# Side-chain changes in a nanobody against UPF0738 protein BkAM31D_17295

The target, UPF0738 protein BkAM31D_17295 from Bacillaceae (possibly one domain of it): MKKLMVNKMTEEQDFLKAHLNEEINLELANSLKAGSRMLVDSDGLAFIYILENDTAFYYVTFEQSTWPYLKKLLVTNKSLILDLGNEKSIELTSMFEELTFLTENIDGNSNYGEVMEKAVKEVFN

The starting nanobody (VHH): EVQLVESGGGLVQPGGSLTLSCAASGSIPPIGLMAWYRQAPGKKRELVAGIVGDDDIRYADSVKGRFTISRDNAKNSVYLQMNSLRAEDTAVYYCAVVNFGRGIKEHWGQGTLVTVSS

Structure prediction before any mutation:
């Protein structure tokens, strides 16, 4: 499965850190690059950040429980570091810009569904 | 229930061109991420080109400047224009579409063979 679930987030002095719910293979971790693009899973109530390598796209998934920290990212404009395990990490570049666009685009937009729209408004507005 | 059908493969000479098509059948898939992959004999499958969202296009370094990915939302189709073909482009080409509805679901076609040979 190419879905990478964020288990928890923490705030460090100079950055935010995201932790996956399971360790990924070291070879995979070494191959991944930040894709600098986010998508929305409206039925899953999740924001998706794209990672990529020469064989596939991978989907870092931020479900509702993580959204207070995503709000903190927007307020502080701190970098977000994804901990891949095995002492590997990757900066999720363009998170501020992508998340700003998505949260603004969802506000008042029925195309995302009423549940997603209300959930986003409750946290980000 | 979503099926992807690739077409347009075949035998072509070095320097030639082909256009691959990938059409969805059955239910209209959500549009979120579309990609072409290829696999040569004895090699791992590799990403060739992708469209993330509506406007973010990515290419493998080996095909930049030669291949162009595009899509037609009205026809529920994605295309790969391949120009200046080389022997190393010989592979089975697969279309993949990722839906973002309830979770993340990947759909794959069965593949279409491209052979670049004199």
């Amino acid at each position: 499965m190419k879905k990478l679930m964020v288990n928890k987030m923490t705030e460090e002095q100079d950055f935010l850190k995201a932790h996956l719910n399971e360790e990924i293979n070291l070879e995979l971790a070494n191959s991944l690059k930040a894709g600098s693009r986010m998508l929305v899973d409206s039925d899953g109530l999740a924001f998706i950040y794209i990672l990529e390598n020469d064989t596939a796209f991978y989907y870092v998934t931020f479900e509702q429980s993580t959204w207070p920290y995503l709000k903190k990212l927007l307020v502080t404009n701190k970098s977000l570091i994804l901990d891949l395990g095995n002492e590997k990490s990757i900066e999720l570049t363009s998170m501020f810009e992508e998340l700003t666009f998505l949260t603004e685009n969802i506000d008042g937009n029925s195309n995302y569904g009423e549940v997603m729209e209300k959930a986003v408004k409750e946290v980000f507005n | 229930e979503v099926q992807l059908v690739e077409s347009g493969g075949g035998l072509v000479q070095p320097g030639g061109s082909l256009t691959l098509s990938c059409a969805a059948s059955g239910s209209i898939p959500p549009i979120g991420l579309m990609a072409w992959y290829r696999q040569a004999p004895g090699k791992k499958r590799e990403l060739v080109a992708g469209i993330v969202g509506d406007d973010d296009i990515r290419y493998a370094d080996s095909v930049k400047g030669r291949f162009t990915i595009s899509r037609d939302n009205a026809k529920n189709s994605v295309y790969l224009q391949m120009n200046s073909l080389r022997a190393e482009d010989t592979a089975v080409y697969y279309c993949a579409v990722v839906n973002f509805g309830r979770g993340i679901k990947e759909h794959w076609g069965q593949g279409t063979l491209v052979t670049v040979s004199s």

Numbering runs sequentially along each chain rather than following an antibody scheme. The site lies largely on target strands, where L39, I48, F57 and Y59 form a hydrophobic patch accompanied by charged K2, R37, D41 and E52. The binder meets it with all three CDR loops and part of its framework.

Every structure here, like every gain, loss or neutral effect, is a computational estimate rather than a measurement. Each candidate is made from, and compared with, the best design so far, called the parent.

## G103Y and E106H

Problem: Should I worry that G103Y with E106H might wreck binding?

Solution: Yes, binding is predicted to worsen. In the parent's CDR3, the G103 backbone hydrogen-bonds to target D41, while E106 forms a salt bridge with target K2 and a hydrogen bond to target Y59. Histidine lacks the negative charge, but the candidate has no reliable pose and neither change is isolated. The parent stays.

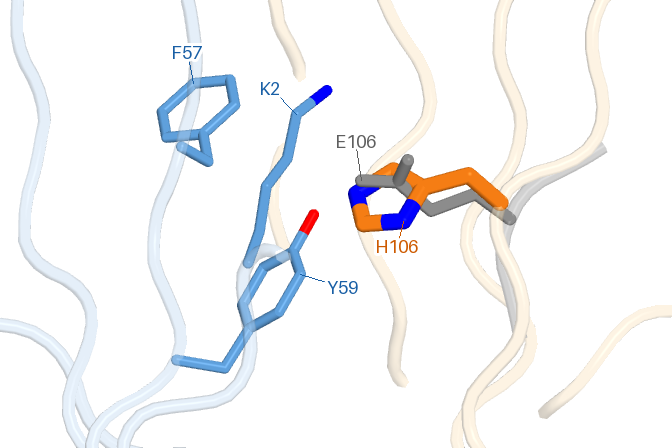
E106H overlaid on the parent's pose, with the old side chain gray, the new one orange, and target K2, F57 and Y59 blue. Dashes in these pictures mark polar contacts in a single prediction; the discussion ignores those that don't recur across predictions.

## G50S and G103V

Problem: Report the expected outcome of G50S with G103V.

Solution: Binding is likely impaired. Binder G50 in CDR2 grazes target F57, and binder G103 bonds to target D41 through its backbone. Either glycine may provide needed room or flexibility, though the candidate's placement is too uncertain to tell. Both are retained.

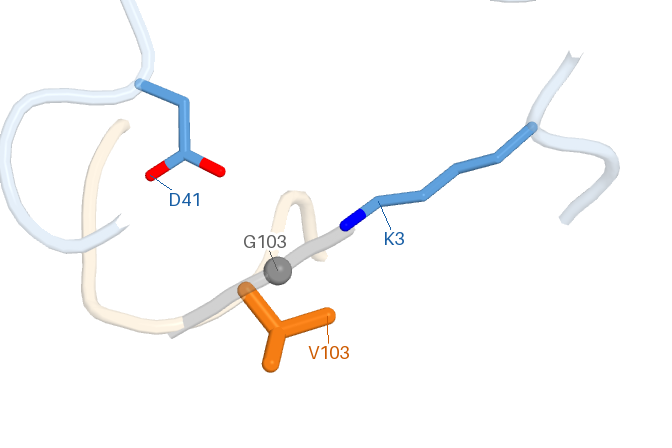
G103V with target K3 and D41.

## L33W and G101K

Problem: Does L33W with G101K compromise binding?

Solution: Yes, it is predicted to, and both are dropped. Binder L33 in CDR1 rests against target F57 and Y59, while G101 in CDR3 only brushes target D41, D43 and G44. Tryptophan's bulk might outweigh any attraction between lysine and those aspartates, but no dependable pose supports that reading.

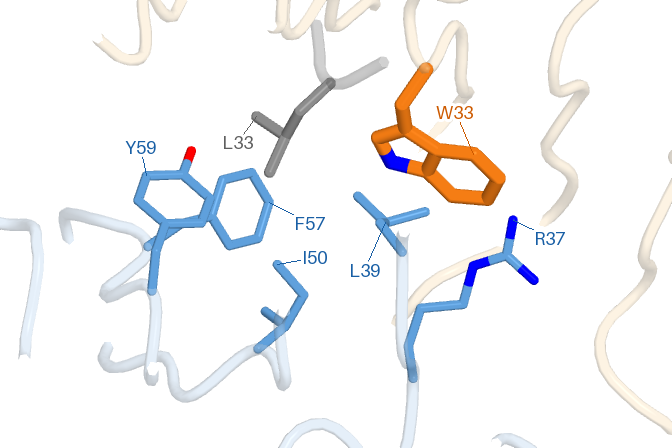
L33W with target R37, L39, I50, F57 and Y59.

## G50P

Problem: Is binding enhanced by G50P?

Solution: No, predicted binding is diminished, so glycine stays. Binder G50 has little contact to lose, only a light touch on target F57. Proline restricts the backbone and removes its amide hydrogen, which could distort CDR2, although the resulting arrangement is unresolved.

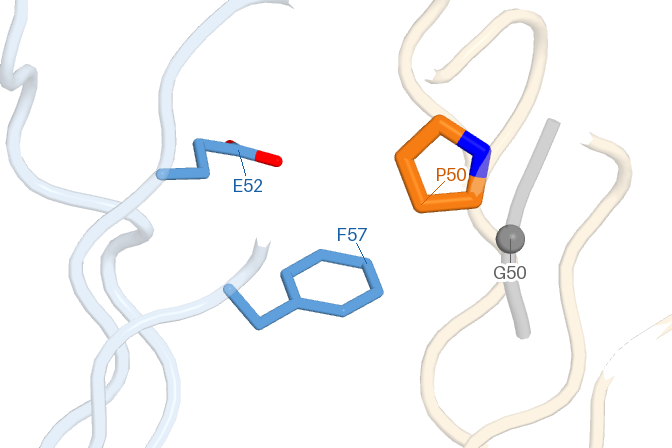
G50P with target E52 and F57.

## E106N

Problem: Is there reason to fear that E106N harms binding?

Solution: Yes, binding is expected to weaken. Asparagine is shorter than glutamate and neutral, so it cannot keep the salt bridge to target K2 and may not reach target Y59. The new contacts are uncertain, but this lone change suggests that binder E106 is useful in this parent, and it remains.

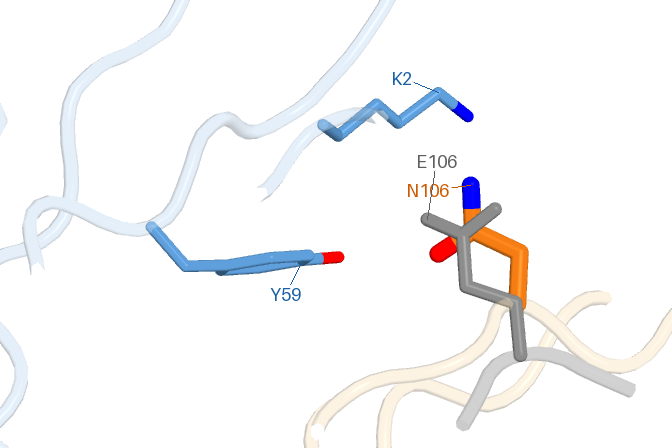
E106N overlaid on the parent's pose, with target K2 and Y59.

## G101R and E106I

Problem: Give the expected outcome of G101R with E106I.

Solution: Binding is likely poorer than the parent's, and neither is kept. Arginine could complement target D41 and D43, which binder G101 skims, but isoleucine cannot make E106's polar bonds to target K2 and Y59. Without a trustworthy pose or separate changes, the blame cannot be divided.

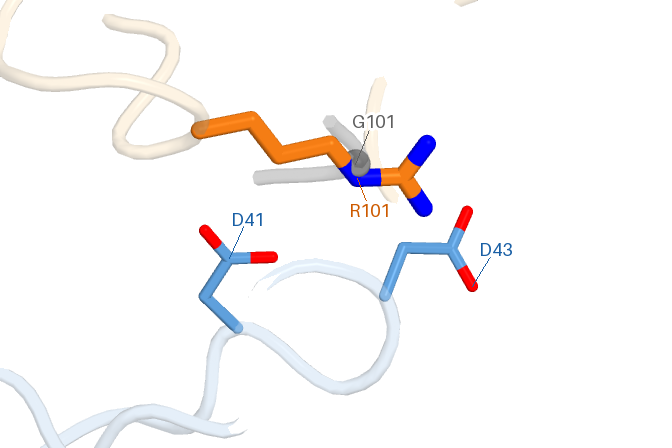
G101R overlaid on the parent's pose, with target D41 and D43.

## V98Y

Problem: Does V98Y compromise binding relative to the parent?

Solution: Yes, computed binding suffers. Binder V98 in CDR3 sits against target Y59. A tyrosine ring may be too large for the space valine fills, though the candidate cannot be placed well enough to show a clash. Valine is retained.

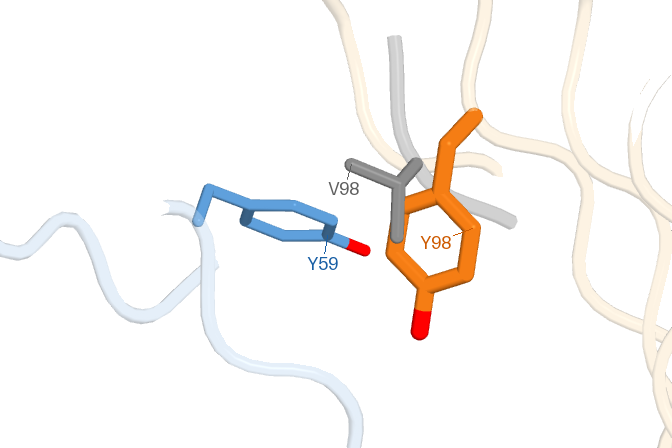
V98Y with target Y59.

## N99Q and G101Y

Problem: Is binding enhanced by N99Q with G101Y?

Solution: Yes, it is predicted to be greatly enhanced. In CDR3, neither N99 nor Q99 holds a steady target contact, but Y101 lies against target D43, which glycine hardly reaches. Neighbouring binder R102 also gains packing with target D43 and a backbone hydrogen bond to target D41. This suggests that tyrosine helps seat the loop, although an indirect effect of Q99 remains possible. The candidate becomes the parent.

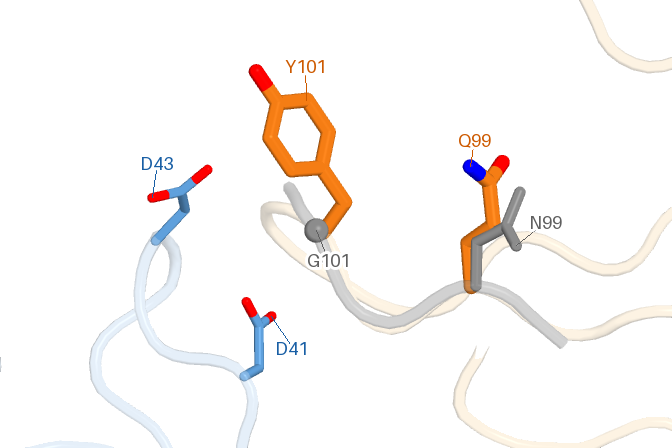
G101Y and N99Q with target D41 and D43.

## R58Q

Problem: Should I be concerned that R58Q might spoil binding?

Solution: Yes, binding is predicted to worsen sharply. In CDR2, R58 forms a salt bridge with target E52 and a hydrogen bond to the backbone of target G35. Glutamine merely rests against E52, probably lacking the charge and reach for those bonds. Elsewhere, binder D55 gains a salt bridge to target R37, but binder K44 loses its bridge to target E27, binder Y101 leaves target D43, and binder D61 nears the like-charged target D54. The parent stands.

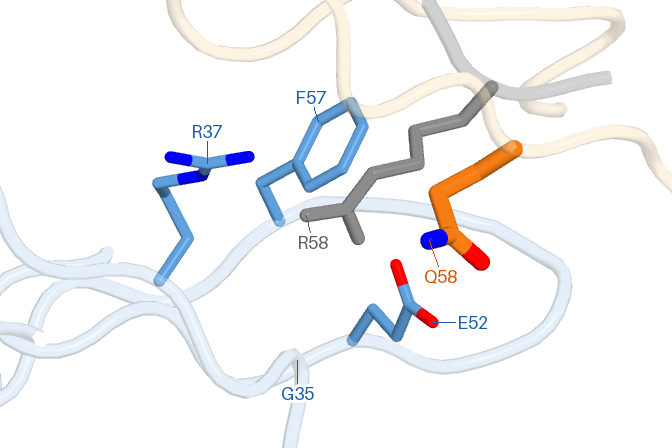
R58Q with target G35, R37, E52 and F57.

## G50M and I104D

Problem: Report how G50M with I104D is expected to compare with the parent.

Solution: Binding is likely severely impaired, and both are discarded. Methionine adds bulk where binder G50 just reaches target F57. Aspartate puts a charge where I104 in CDR3 lies against target K3 and Y59. Crowding and the cost of burying a charge are both plausible, but no reliable pose distinguishes them.

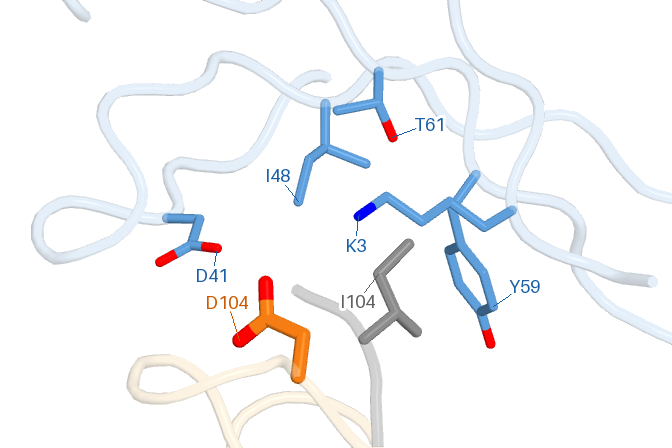
I104D overlaid on the parent's pose, with target K3, D41, I48 and Y59.

## V52I and Y101P

Problem: Does V52I with Y101P compromise binding?

Solution: No, it is a predicted improvement. In CDR2, I52 keeps valine's contacts with target L39 and F57 and also reaches target R37. Binder P101 trades packing against target D43 for V40 and Y112, and its backbone hydrogen-bonds with target S42. Proline's rigidity may hold the loop in a suitable shape. Salt bridges also form from binder D56 to target R37 and from binder R102 to target D43, although R102 loses its bond to target D41. Both changes carry forward, with their separate contributions unknown.

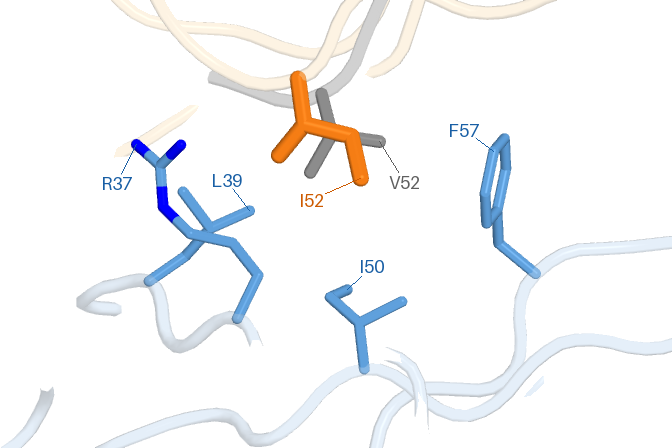
V52I with target R37, L39, I50 and F57.

## I52Y and D56S

Problem: Does I52Y with D56S enhance binding?

Solution: No, modelled binding is much diminished. Binder Y52 still meets target R37 but loses isoleucine's contacts with target L39 and F57, while binder S56 offers R37 a hydrogen bond in place of a salt bridge. Binder D54 gains a bridge to R37, yet binder R58 loses its hold on target G35 and F57. The ring may fit the patch poorly, and the lost charge may also matter. Neither change is kept.

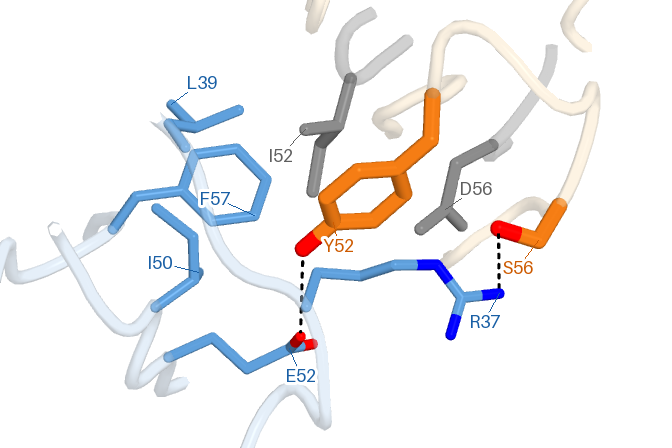
I52Y and D56S with target R37, L39, E52 and F57.

## L33W

Problem: Should I worry about L33W on its own?

Solution: Yes, binding is predicted to fall steeply. Binder L33 fits against target F57 and Y59, whereas the tryptophan candidate has no convincing placement. Here the loss belongs to this change alone, and since both residues are hydrophobic, size or shape is the likely cause. The parent is unchanged.

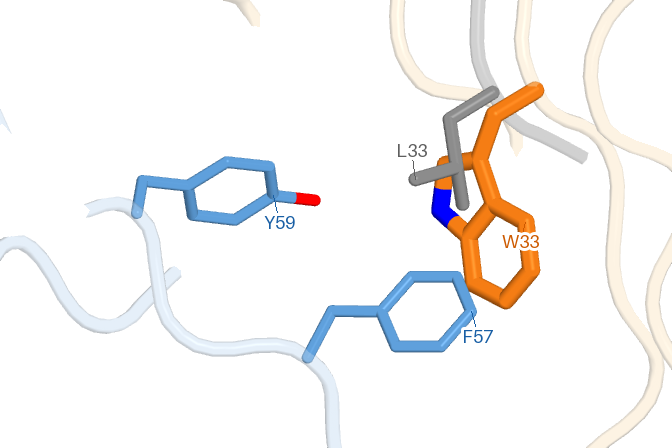
L33W with target F57 and Y59.

## L33I

Problem: State the expected outcome of L33I.

Solution: Binding is likely improved. Binder I33 preserves leucine's contacts with target F57 and Y59 and adds target L39. Isoleucine has the same volume but branches closer to the backbone, so this position appears to reward a better shape without tryptophan's bulk. This candidate is the new parent.

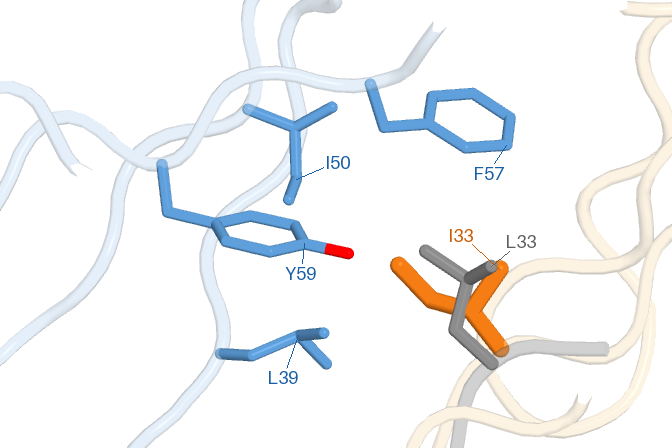
L33I with target L39, I50, F57 and Y59.

## I52T

Problem: Does I52T compromise binding?

Solution: Yes, severely, according to the prediction. Binder I52 nestles against target R37, L39 and F57 and makes a backbone hydrogen bond to R37. Threonine is smaller and brings a hydroxyl to largely nonpolar packing. That mismatch may explain the loss, though the new contacts cannot be established. Isoleucine stays.

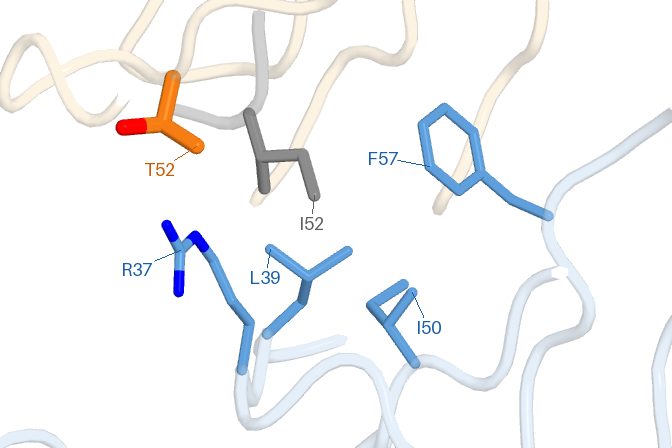
I52T with target R37, L39, I50 and F57.

## I31Y

Problem: Is binding enhanced by I31Y?

Solution: No, predicted binding is essentially unaltered. At this CDR1 position, isoleucine and tyrosine alike only graze target L39 and Y112, which suggests a peripheral role. Binder F100 gains contact with target I48 without evident benefit. The parent is kept.

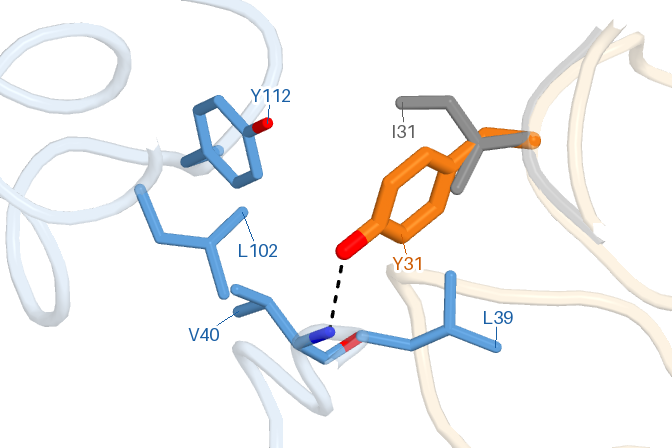
I31Y with target L39, V40, L102 and Y112.

## D56Y and G103F

Problem: Is there cause to fear that D56Y with G103F damages binding?

Solution: Yes, a large loss is predicted. Binder Y56 replaces the salt bridge to target R37 with packing, and hydrogen-bonds to target E52. Binder F103 touches target D43 but lacks glycine's backbone bond to target D41. The pose shifts, parting binder R58 from target G35 and F57, and binder L47 from target T55. Either ring may gain its contacts at the expense of the wider fit. Neither is adopted.

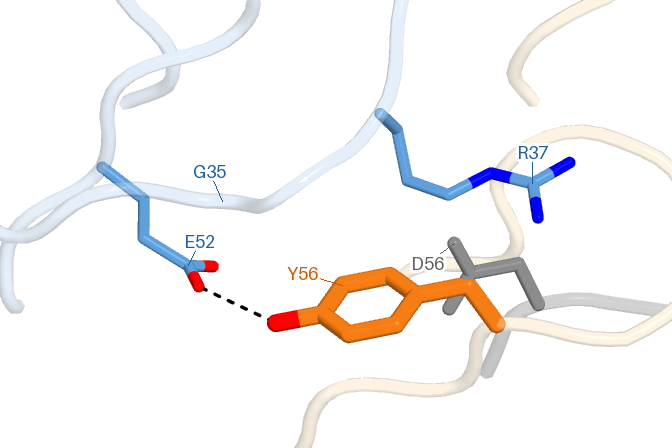
D56Y with target G35, R37 and E52.

## I31W and R58L

Problem: Report the expected outcome of I31W with R58L.

Solution: Binding is likely far weaker. Binder W31 reaches target N111, whereas I31 only skims the target. Binder L58 lies against target E52 and F57 but cannot make arginine's salt bridge to E52 or hydrogen bond to target G35. Binder D61 again approaches target D54. The resemblance to R58Q points toward the missing arginine, though W31 may contribute. The parent remains.

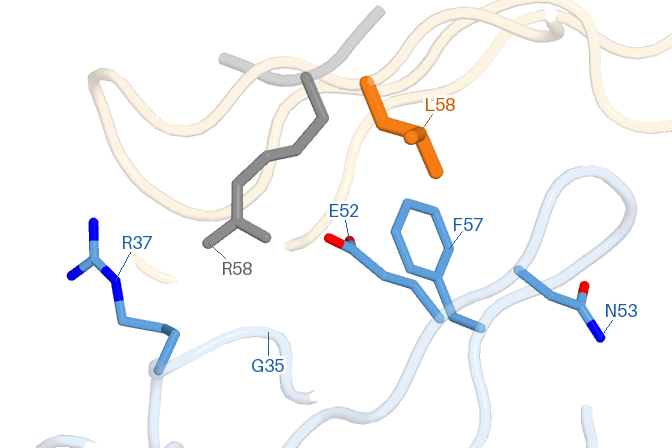
R58L with target G35, R37, E52 and F57.

## What this target wants from a binder

The best design carries L33I, V52I, N99Q and G101P. It is predicted to bind far better than the start, with a confidently modelled interface.

Its sequence: EVQLVESGGGLVQPGGSLTLSCAASGSIPPIGIMAWYRQAPGKKRELVAGIIGDDDIRYADSVKGRFTISRDNAKNSVYLQMNSLRAEDTAVYYCAVVQFPRGIKEHWGQGTLVTVSS

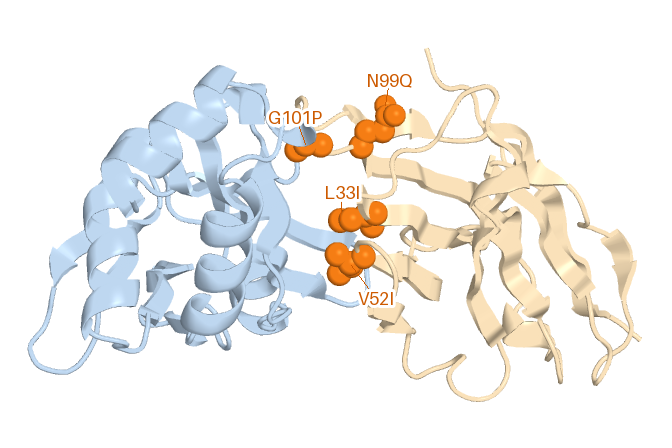
The whole final complex, with the target pale blue, the binder pale orange, and side chains that differ from the start as orange spheres.

The predictions favor medium-sized aliphatic side chains over the target's L39, F57 and Y59 patch, with isoleucine at binder positions 33 and 52. Binder L47, F100 and I104 extend that packing. Around it they favor complementary charges: binder R58 for target E52 and the G35 backbone and, less directly tested, binder D56 for target R37.

In CDR3, the favored arrangement uses backbone hydrogen bonds, from P101 to target S42 and from G103 to target D41, although both positions are varied only alongside others. Glutamate is preferred at binder position 106 in the starting design, even though it is not among the final contacts.

On the binder, the predictions argue against large rings at 33 and 98, threonine at 52, proline at 50 and losing the arginine at 58. Paired changes also cast doubt on tyrosine at 52, added bulk at 50 or 103, and aspartate at 104.